The target was the FAD assembly factor SdhE from Gammaproteobacteria.

Target sequence: MREMREMREQREDDRQYDRVLWRSRRGMLELDLVLVDFARARYALLPCVEQAAYRGLLDQDDWTVWDWLQRRATPPAAYAAIVESIVAFVADGVHQRRE

Starting minibinder sequence: QSYEDEEFLEFFDRLLDRLPFLSPELKEALREIAKTKPSPEEALEAITQYLFRNEDPTQAHLLVYVFSRFFERFRRLQ

Co-folded model of the target and the binder:
């Protein structure tokens, strides 16, 4: 009973992760590079609240998300923390390449 | 200039055409920088310095991230 439930939950988590990776490719070149790299590196390590925020972010328009990441617009409170996590991830990646 | 320089400049020109969010003025500035450098590595460094000097820091980080990833792809195809 418990063992079967844990296996089912793990398979659902794997399917969700695969779906998140697939949905992170949206057709906008700049955004796709950032989101796919972020999802691969960070999504599974995020708290459940932030995982849900990231999935909700993927429902938002590409141009809206890009404006949030550029700080040209303020994200709604529900997305503020995940947007900051992505911005920090990008900055860390730039610094590592330069060093 | 070498054959590899021309191949890189064609790659970079096609890349800029696929980035509709960049202003024509910014694209032209980046093309000119790439033409003046002897290698893709030096072009990327000069583009990086230009973006951090002339763009808001958050936008510069995003664009440098994107260009670095595409330049890595170009080098792998060589």
């Amino acid at each position: 009973m418990r063992e079967m439930r844990e296996m089912r939950e793990q398979r659902e988590d794997d399917r969700q992760y695969d779906r998140v990776l697939w949905r992170s490719r949206r057709g906008m070149l700049e955004l796709d590079l950032v989101l796919v790299d972020f999802a691969r590196a960070r999504y599974a390590l995020l708290p459940c609240v932030e995982q849900a925020a990231y999935r909700g972010l993927l429902d938002q328009d590409d141009w809206t998300v890009w404006d949030w990441l550029q700080r040209r617009a303020t994200p709604p409170a529900a997305y503020a923390a995940i947007v900051e996590s992505i911005v920090a991830f990008v900055a860390d990646g730039v610094h590592q390449r330069r060093e | 200039q070498s054959y590899e320089d021309e191949e890189f400049l064609e790659f970079f020109d096609r890349l800029l055409d696929r980035l509709p969010f960049l202003s024509p003025e910014l694209k032209e500035a980046l093309r000119e920088i790439a033409k003046t450098k002897p290698s893709p590595e030096e072009a990327l460094e000069a583009i990086t310095q230009y973006l951090f000097r002339n763009e808001d820091p958050t936008q510069a980080h995003l664009l440098v991230y994107v260009f670095s990833r595409f330049f890595e792809r170009f080098r792998r195809l060589q």

All structures and binding effects described here were predicted by computation, and none was measured.

## Candidate 1: position 68

With p.Ser68Tyr, the binder was predicted to bind much more tightly than the starting design. Ser68, in the binder's helix 4, had only grazed the target's Arg97, whereas tyrosine lay against Val94, Arg97 and Arg98. Its ring probably covered nonpolar surface beyond serine's reach, including the arginine stems. This became the running best.

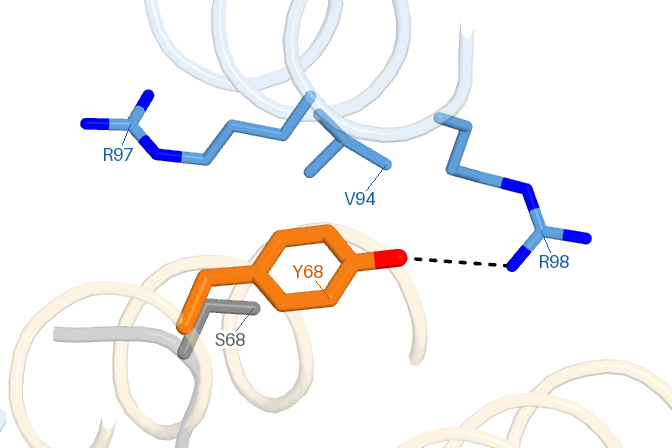
Position 68 in p.Ser68Tyr, with the old side chain gray, the new one orange, and target Val94, Arg97 and Arg98 blue. Dashes in these pictures mark polar contacts in a single prediction; a bond that most other predictions lack is treated as absent in the text.

## Candidate 2: positions 18, 65 and 72

Combining p.Arg18Ile, p.Tyr65Ile and p.Glu72Met gave much weaker predicted binding, and the running best stood. Arg18 in helix 1 had touched target Leu29. In helix 4, Tyr65 had nestled against target Val34, Val90, Gly93 and Val94 and hydrogen-bonded to Asp37, while Glu72 had formed a salt bridge with Arg97. The variant could not be placed reliably, leaving each mutation's role unknown.

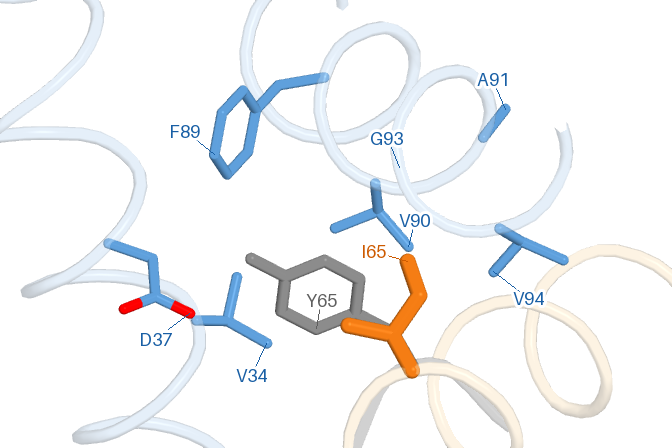
The p.Tyr65Ile variant laid onto the earlier pose, near target Val34, Asp37, Val90 and Val94.

## Candidate 3: position 64

The mutation p.Val64Ala left predicted binding about the same and was not kept. Alanine still touched target Val94 from helix 4, although the binder's Tyr68 lost that contact and its Thr48 reached Arg98. Valine's extra bulk appeared dispensable.

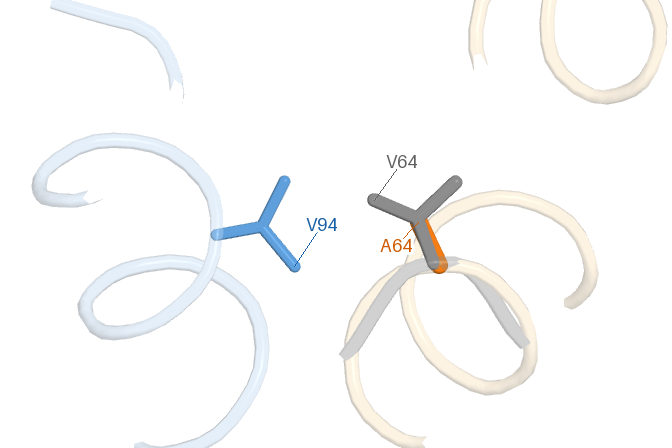
Close-up of p.Val64Ala beside target Val94.

## Candidate 4: positions 18, 65 and 68

A candidate carrying p.Arg18Glu, p.Tyr65Val and p.Tyr68Trp was predicted to bind far more weakly and was dropped. No trustworthy binding arrangement emerged. Valine lacked the reach and hydroxyl that Tyr65 had used at target Asp37, a plausible cause, but the charge reversal and the bulkier tryptophan could also have contributed.

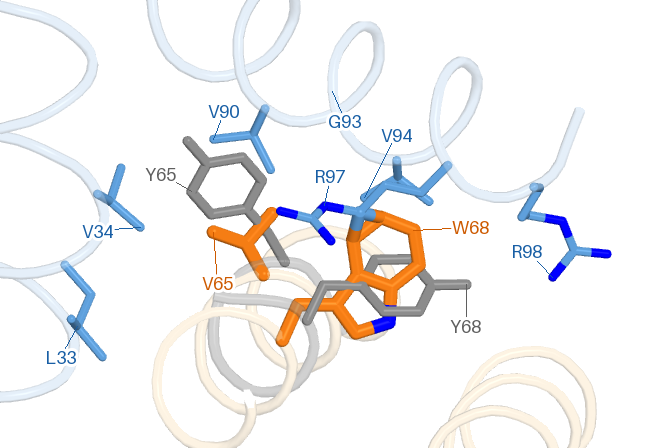
Close-up of p.Tyr65Val and p.Tyr68Trp with target Val34, Val90, Val94, Arg97 and Arg98.

## Candidate 5: position 72

On its own, p.Glu72Asn made predicted binding much weaker and was rejected. The shorter, neutral asparagine hardly reached target Arg97, so the salt bridge disappeared, and the binder's Tyr65 also lost touch with Gly93. This suggested that the charge pair helped anchor helix 4.

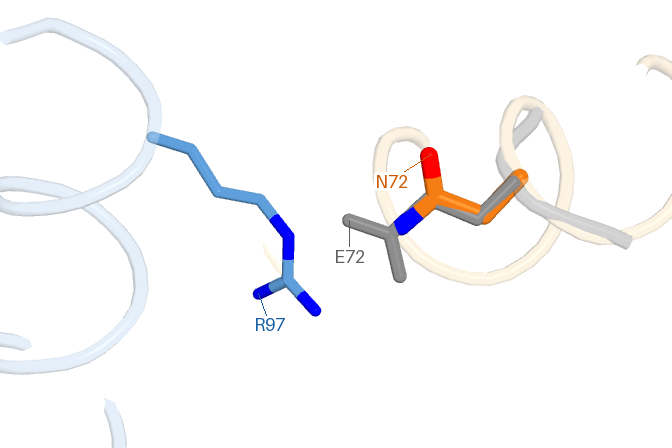
Close-up of p.Glu72Asn beside target Arg97.

## Candidate 6: positions 15, 18 and 62

Together, p.Leu15Ile, p.Arg18Pro and p.Leu62Phe were predicted to weaken binding, and none was retained. Both helix 1 positions lost contact with target Leu29, which Leu15 had only brushed. In helix 4, Phe62 preserved leucine's contacts with target Trp66, Leu69, Gln70 and Val90 and added Val34. Proline, lacking a backbone amide hydrogen, may have disturbed helix 1.

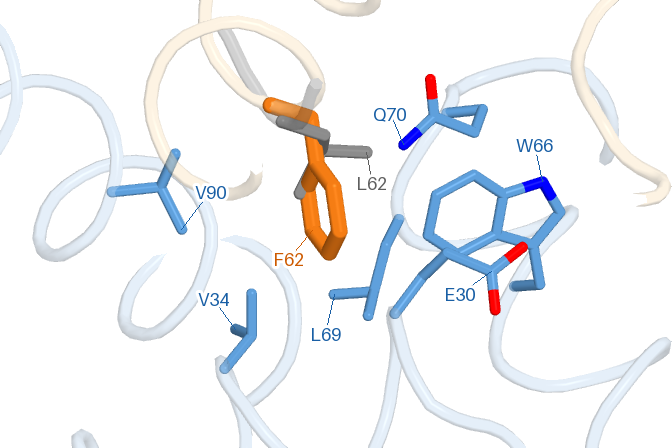
Close-up of p.Leu62Phe among target Val34, Trp66, Leu69, Gln70 and Val90.

## Candidate 7: position 70

Predicted binding was essentially unchanged by p.Phe70Trp, so the running best stayed. Both rings rested on target Leu29 and Leu33 from helix 4, and the larger one found no new partner. An added backbone hydrogen bond from the binder's Phe21 to target Glu30 brought no evident benefit.

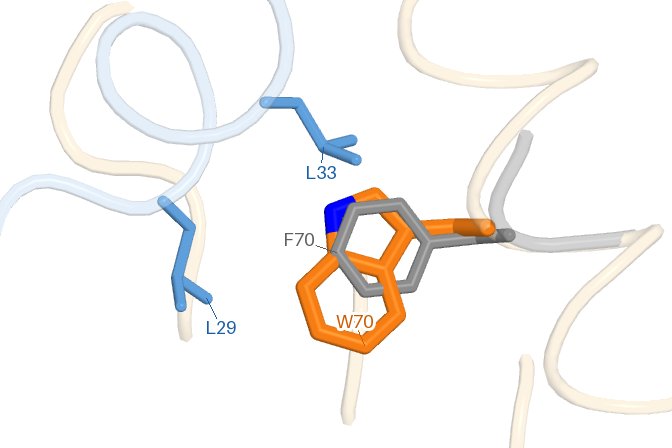
Close-up of p.Phe70Trp against target Leu29 and Leu33.

## Candidate 8: position 65

The p.Tyr65Asn candidate was predicted to bind much more weakly and was discarded. It had no dependable modelled position on the target. Changing Tyr65 alone was therefore enough for a large predicted loss, probably because a small polar amide could not fill the ring's space among target Val34, Val90 and Val94.

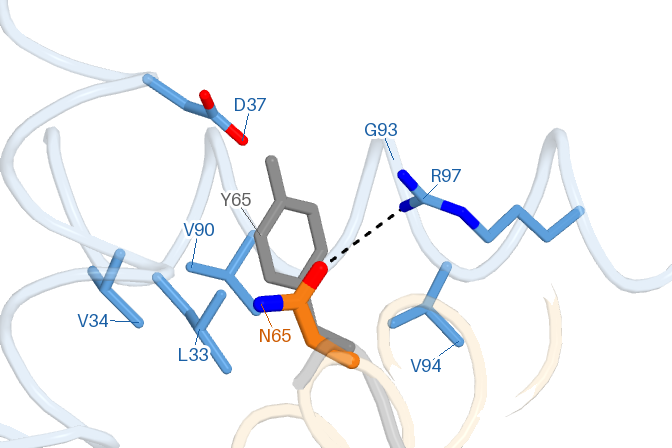
Close-up of p.Tyr65Asn with target Val34, Asp37, Val90 and Val94.

## Candidate 9: positions 45, 52 and 62

With p.Glu45Pro, p.Phe52Leu and p.Leu62Val, the binder was predicted to bind more weakly, and the set was dropped. In helix 3, Pro45 lost glutamate's faint contact with target Arg98, and Leu52 only skimmed that arginine where phenylalanine had leaned on it. Val62 retained just Trp66 from leucine's patch. Reduced packing or a proline-strained helix could each have explained the loss.

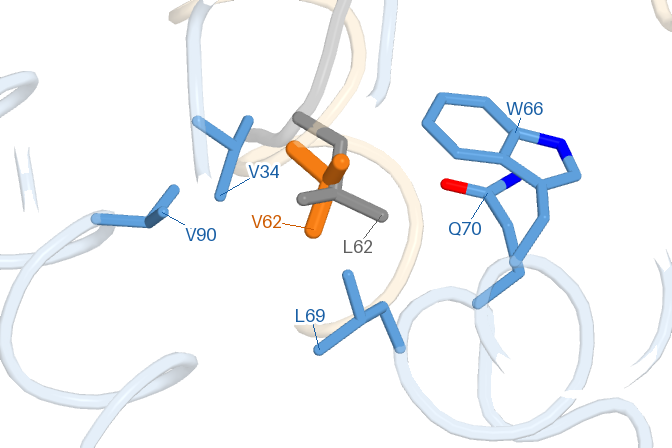
Close-up of p.Leu62Val with target Trp66, Leu69, Gln70 and Val90.

## Candidate 10: position 62

Tested alone, p.Leu62Phe was predicted to bind about as tightly as the running best and was not adopted. The ring added target Val34 and Val87 to leucine's contacts, so the site apparently accommodated more bulk without rewarding it. This pointed to the helix 1 mutations as the likelier problem in candidate 6.

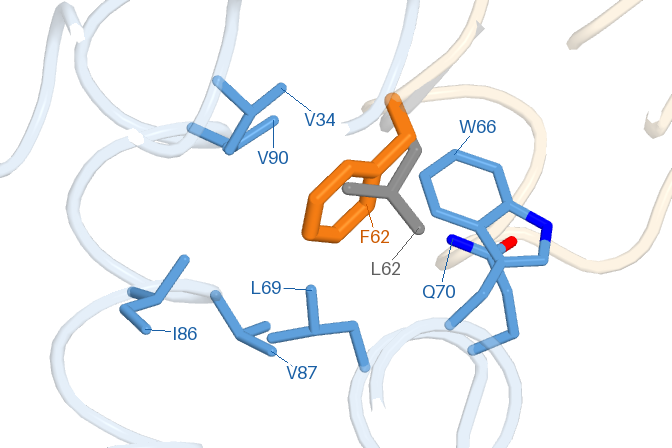
Close-up of p.Leu62Phe with target Val34, Trp66, Leu69, Val87 and Val90.

## Candidate 11: positions 15, 21 and 33

The combination of p.Leu15Lys, p.Phe21Ser and p.Ile33Thr was predicted to bind more tightly and became the running best. In the loop after helix 1, Phe21 had lain against target Met28, Glu30, Trp63 and Trp66. Serine gave up Met28, kept both tryptophans and hydrogen-bonded to Glu30 through side chain and backbone, while the binder's Pro20 reached Trp63.

Lys15 still only brushed target Leu29, and position 33 in helix 2 stayed off the interface. A hydroxyl plausibly suited the acidic Glu30 better than a ring, though serine's contribution was not isolated.

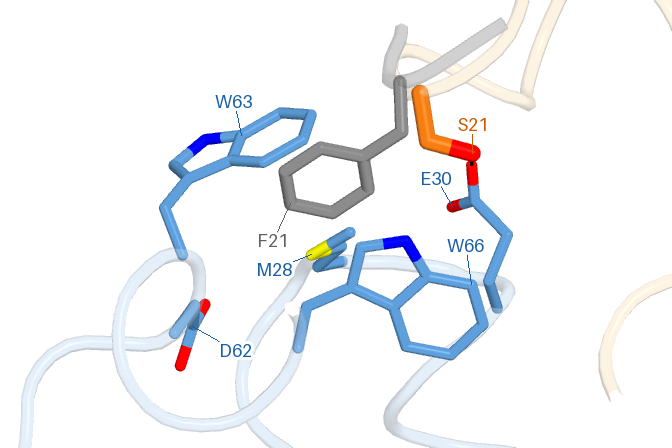
Close-up of p.Phe21Ser with target Met28, Glu30, Trp63 and Trp66.

## Candidate 12: position 65

Introducing p.Tyr65Phe made no appreciable difference to predicted binding, and tyrosine was retained. Phenylalanine lost the hydrogen bond to target Asp37 and the contacts with Gly93 and Val94, but still touched Val34, Asp37 and Val90 and gained Phe89. Given the asparagine result, the ring seemed to matter more than the hydroxyl.

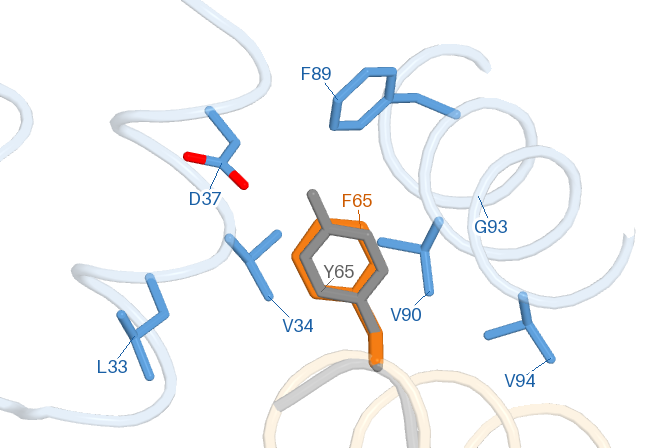
Close-up of p.Tyr65Phe with target Val34, Asp37, Phe89 and Val90.

## Candidate 13: position 48

The p.Thr48Glu candidate was predicted to bind about equally well and was not carried forward. In helix 3, glutamate turned threonine's glancing contact with target Arg98 into a salt bridge. However, the binder's Tyr68 lost Arg98 and its Tyr65 lost Gly93, which may have cancelled any gain.

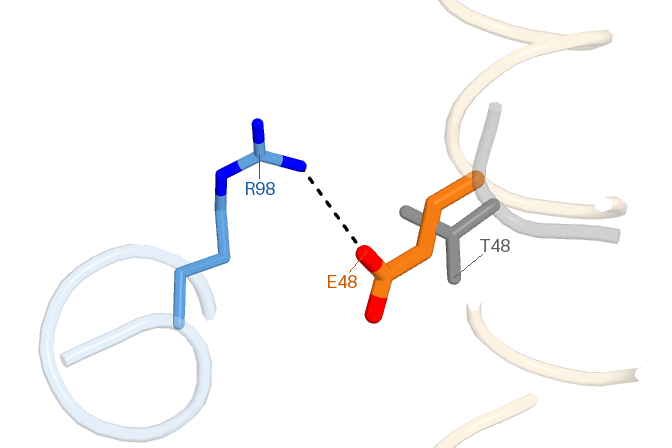
Close-up of p.Thr48Glu beside target Arg98.

## Candidate 14: positions 19, 62 and 72

Much weaker binding was predicted for p.Leu19Tyr, p.Leu62Met and p.Glu72Gln together, so the running best held. In the loop, Tyr19 exchanged target Leu29 for Trp66, and Ser21 lost its hydrogen bonds to Glu30. Met62 traded target Gln70 for Val87, while neutral Gln72 lost hold of Arg97. The missing salt bridge echoed candidate 5, although the disturbed loop may have shared responsibility.

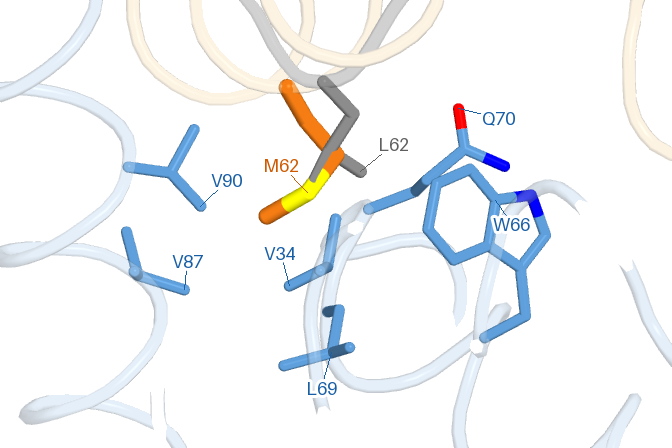
Close-up of p.Leu62Met with target Trp66, Leu69, Gln70, Val87 and Val90.

## Candidate 15: position 22

With p.Leu22Lys, the binder was predicted to bind more weakly, and leucine stayed. This loop residue had only grazed target Glu30, and lysine made no lasting contact despite its opposite charge. The binder's Leu19 lost Leu29, and Ser21 lost Trp66 and its backbone bond to Glu30. Leu22 may have held the loop in shape for these neighbours.

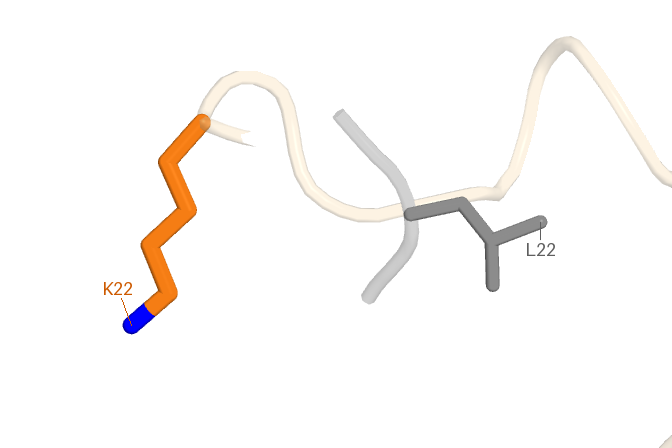
Close-up of p.Leu22Lys, with the old binder laid onto the new pose and no target residue near enough to draw.

## Candidate 16: positions 62, 65 and 72

A candidate with p.Leu62Met, p.Tyr65Ala and p.Glu72Asp was predicted to bind far more weakly and was set aside. Met62 kept leucine's contacts and added target Val34 and Val87, and Asp72 preserved the salt bridge to Arg97. Ala65, however, scarcely reached Val90 and Val94. The missing ring was the likeliest cause, consistent with every other nonaromatic replacement there.

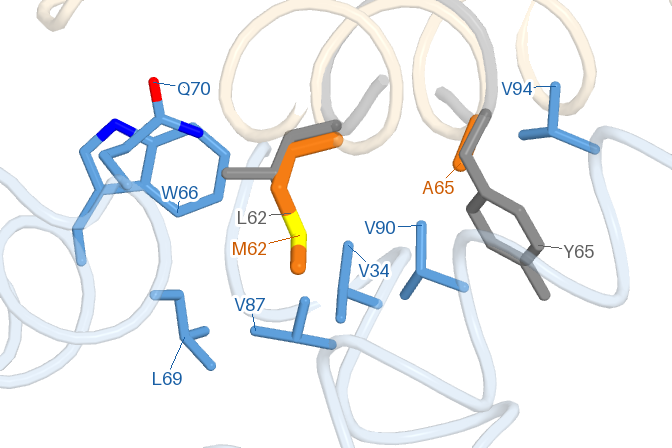
Close-up of p.Leu62Met and p.Tyr65Ala with target Val34, Trp66, Val90 and Val94.

## Candidate 17: position 58

The mutation p.Thr58Met was predicted to make the binder bind more tightly, giving a new running best. Early in helix 4, methionine kept threonine's contacts with target Gln70 and Arg71 and extended to Val87. Its longer, flexible side chain probably enlarged the buried hydrophobic surface.

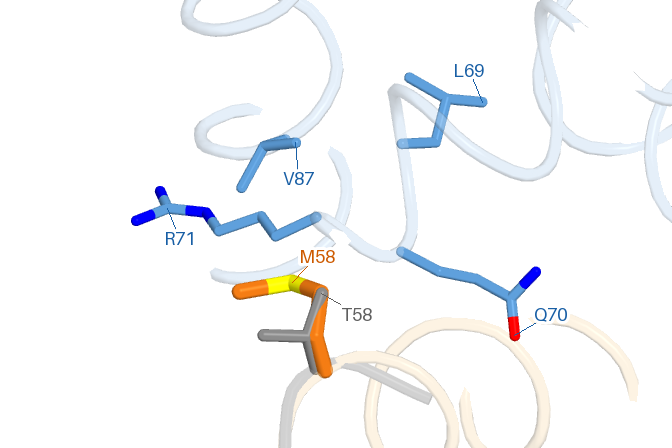
Close-up of p.Thr58Met with target Leu69, Gln70, Arg71 and Val87.

## Candidate 18: positions 5, 20 and 61

Adding p.Asp5Ala, p.Pro20Glu and p.His61Ile gave tighter predicted binding, and all were kept. Position 5 in helix 1 remained away from the target. In the loop, Glu20 still touched target Trp63 and replaced proline's packing against Glu30 with a backbone hydrogen bond, plausibly through the amide hydrogen that proline lacked.

In helix 4, Ile61 added target Ala91 to histidine's contact with Val94, although the binder's Gln59 lost Gln70. Both the hydrogen bond and the nonpolar packing may have helped, but their effects were not separated.

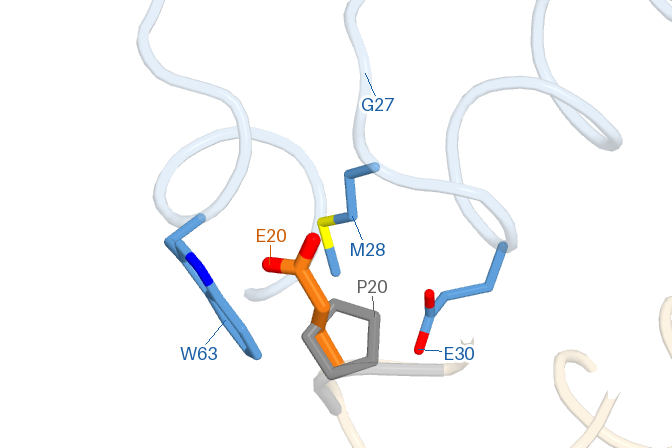
Close-up of p.Pro20Glu with target Gly27, Met28, Glu30 and Trp63.

## What the predictions favored

Candidate 18 was the overall best, predicted to bind much more tightly than the starting design. It carried p.Asp5Ala, p.Leu15Lys, p.Pro20Glu, p.Phe21Ser, p.Ile33Thr, p.Thr58Met, p.His61Ile and p.Ser68Tyr.

Final sequence: QSYEAEEFLEFFDRKLDRLESLSPELKEALRETAKTKPSPEEALEAITQYLFRNEDPMQAILLVYVFYRFFERFRRLQ

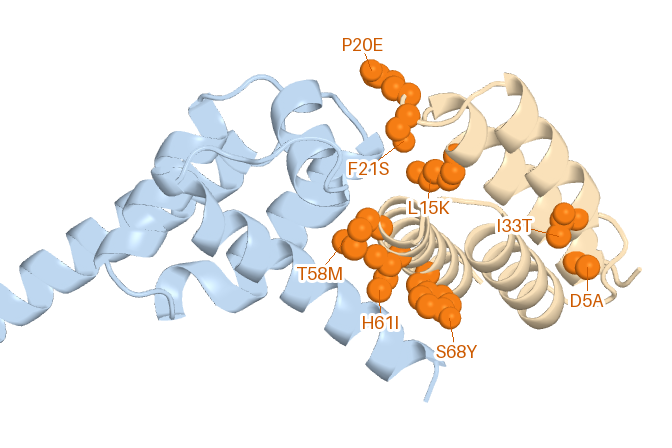
The final complex, with the target pale blue, the binder pale orange, and side chains differing from the start as orange spheres.

Helix 4 of the binder carried most of the modelled interface. The predictions favored an aromatic ring at 65 against target Val34 and Val90, tyrosine at 68 across Val94, Arg97 and Arg98, and an acidic side chain at 72 facing Arg97. They also favored methionine at 58 reaching Val87 and a sizeable hydrophobic residue at 62 against Trp66 and Leu69. Extra bulk at 62 or 70 brought no predicted gain.

The binder's loop formed a second contact area, where Glu20 and Ser21 hydrogen-bonded to target Glu30 and Leu22 seemed to provide support. Those two polar residues, like Ile61, were favored only as parts of combinations.

The predictions argued against a nonaromatic residue at 65, a neutral one at 72 and lysine at 22. Less certainly, they also disfavored prolines in helices 1 and 3.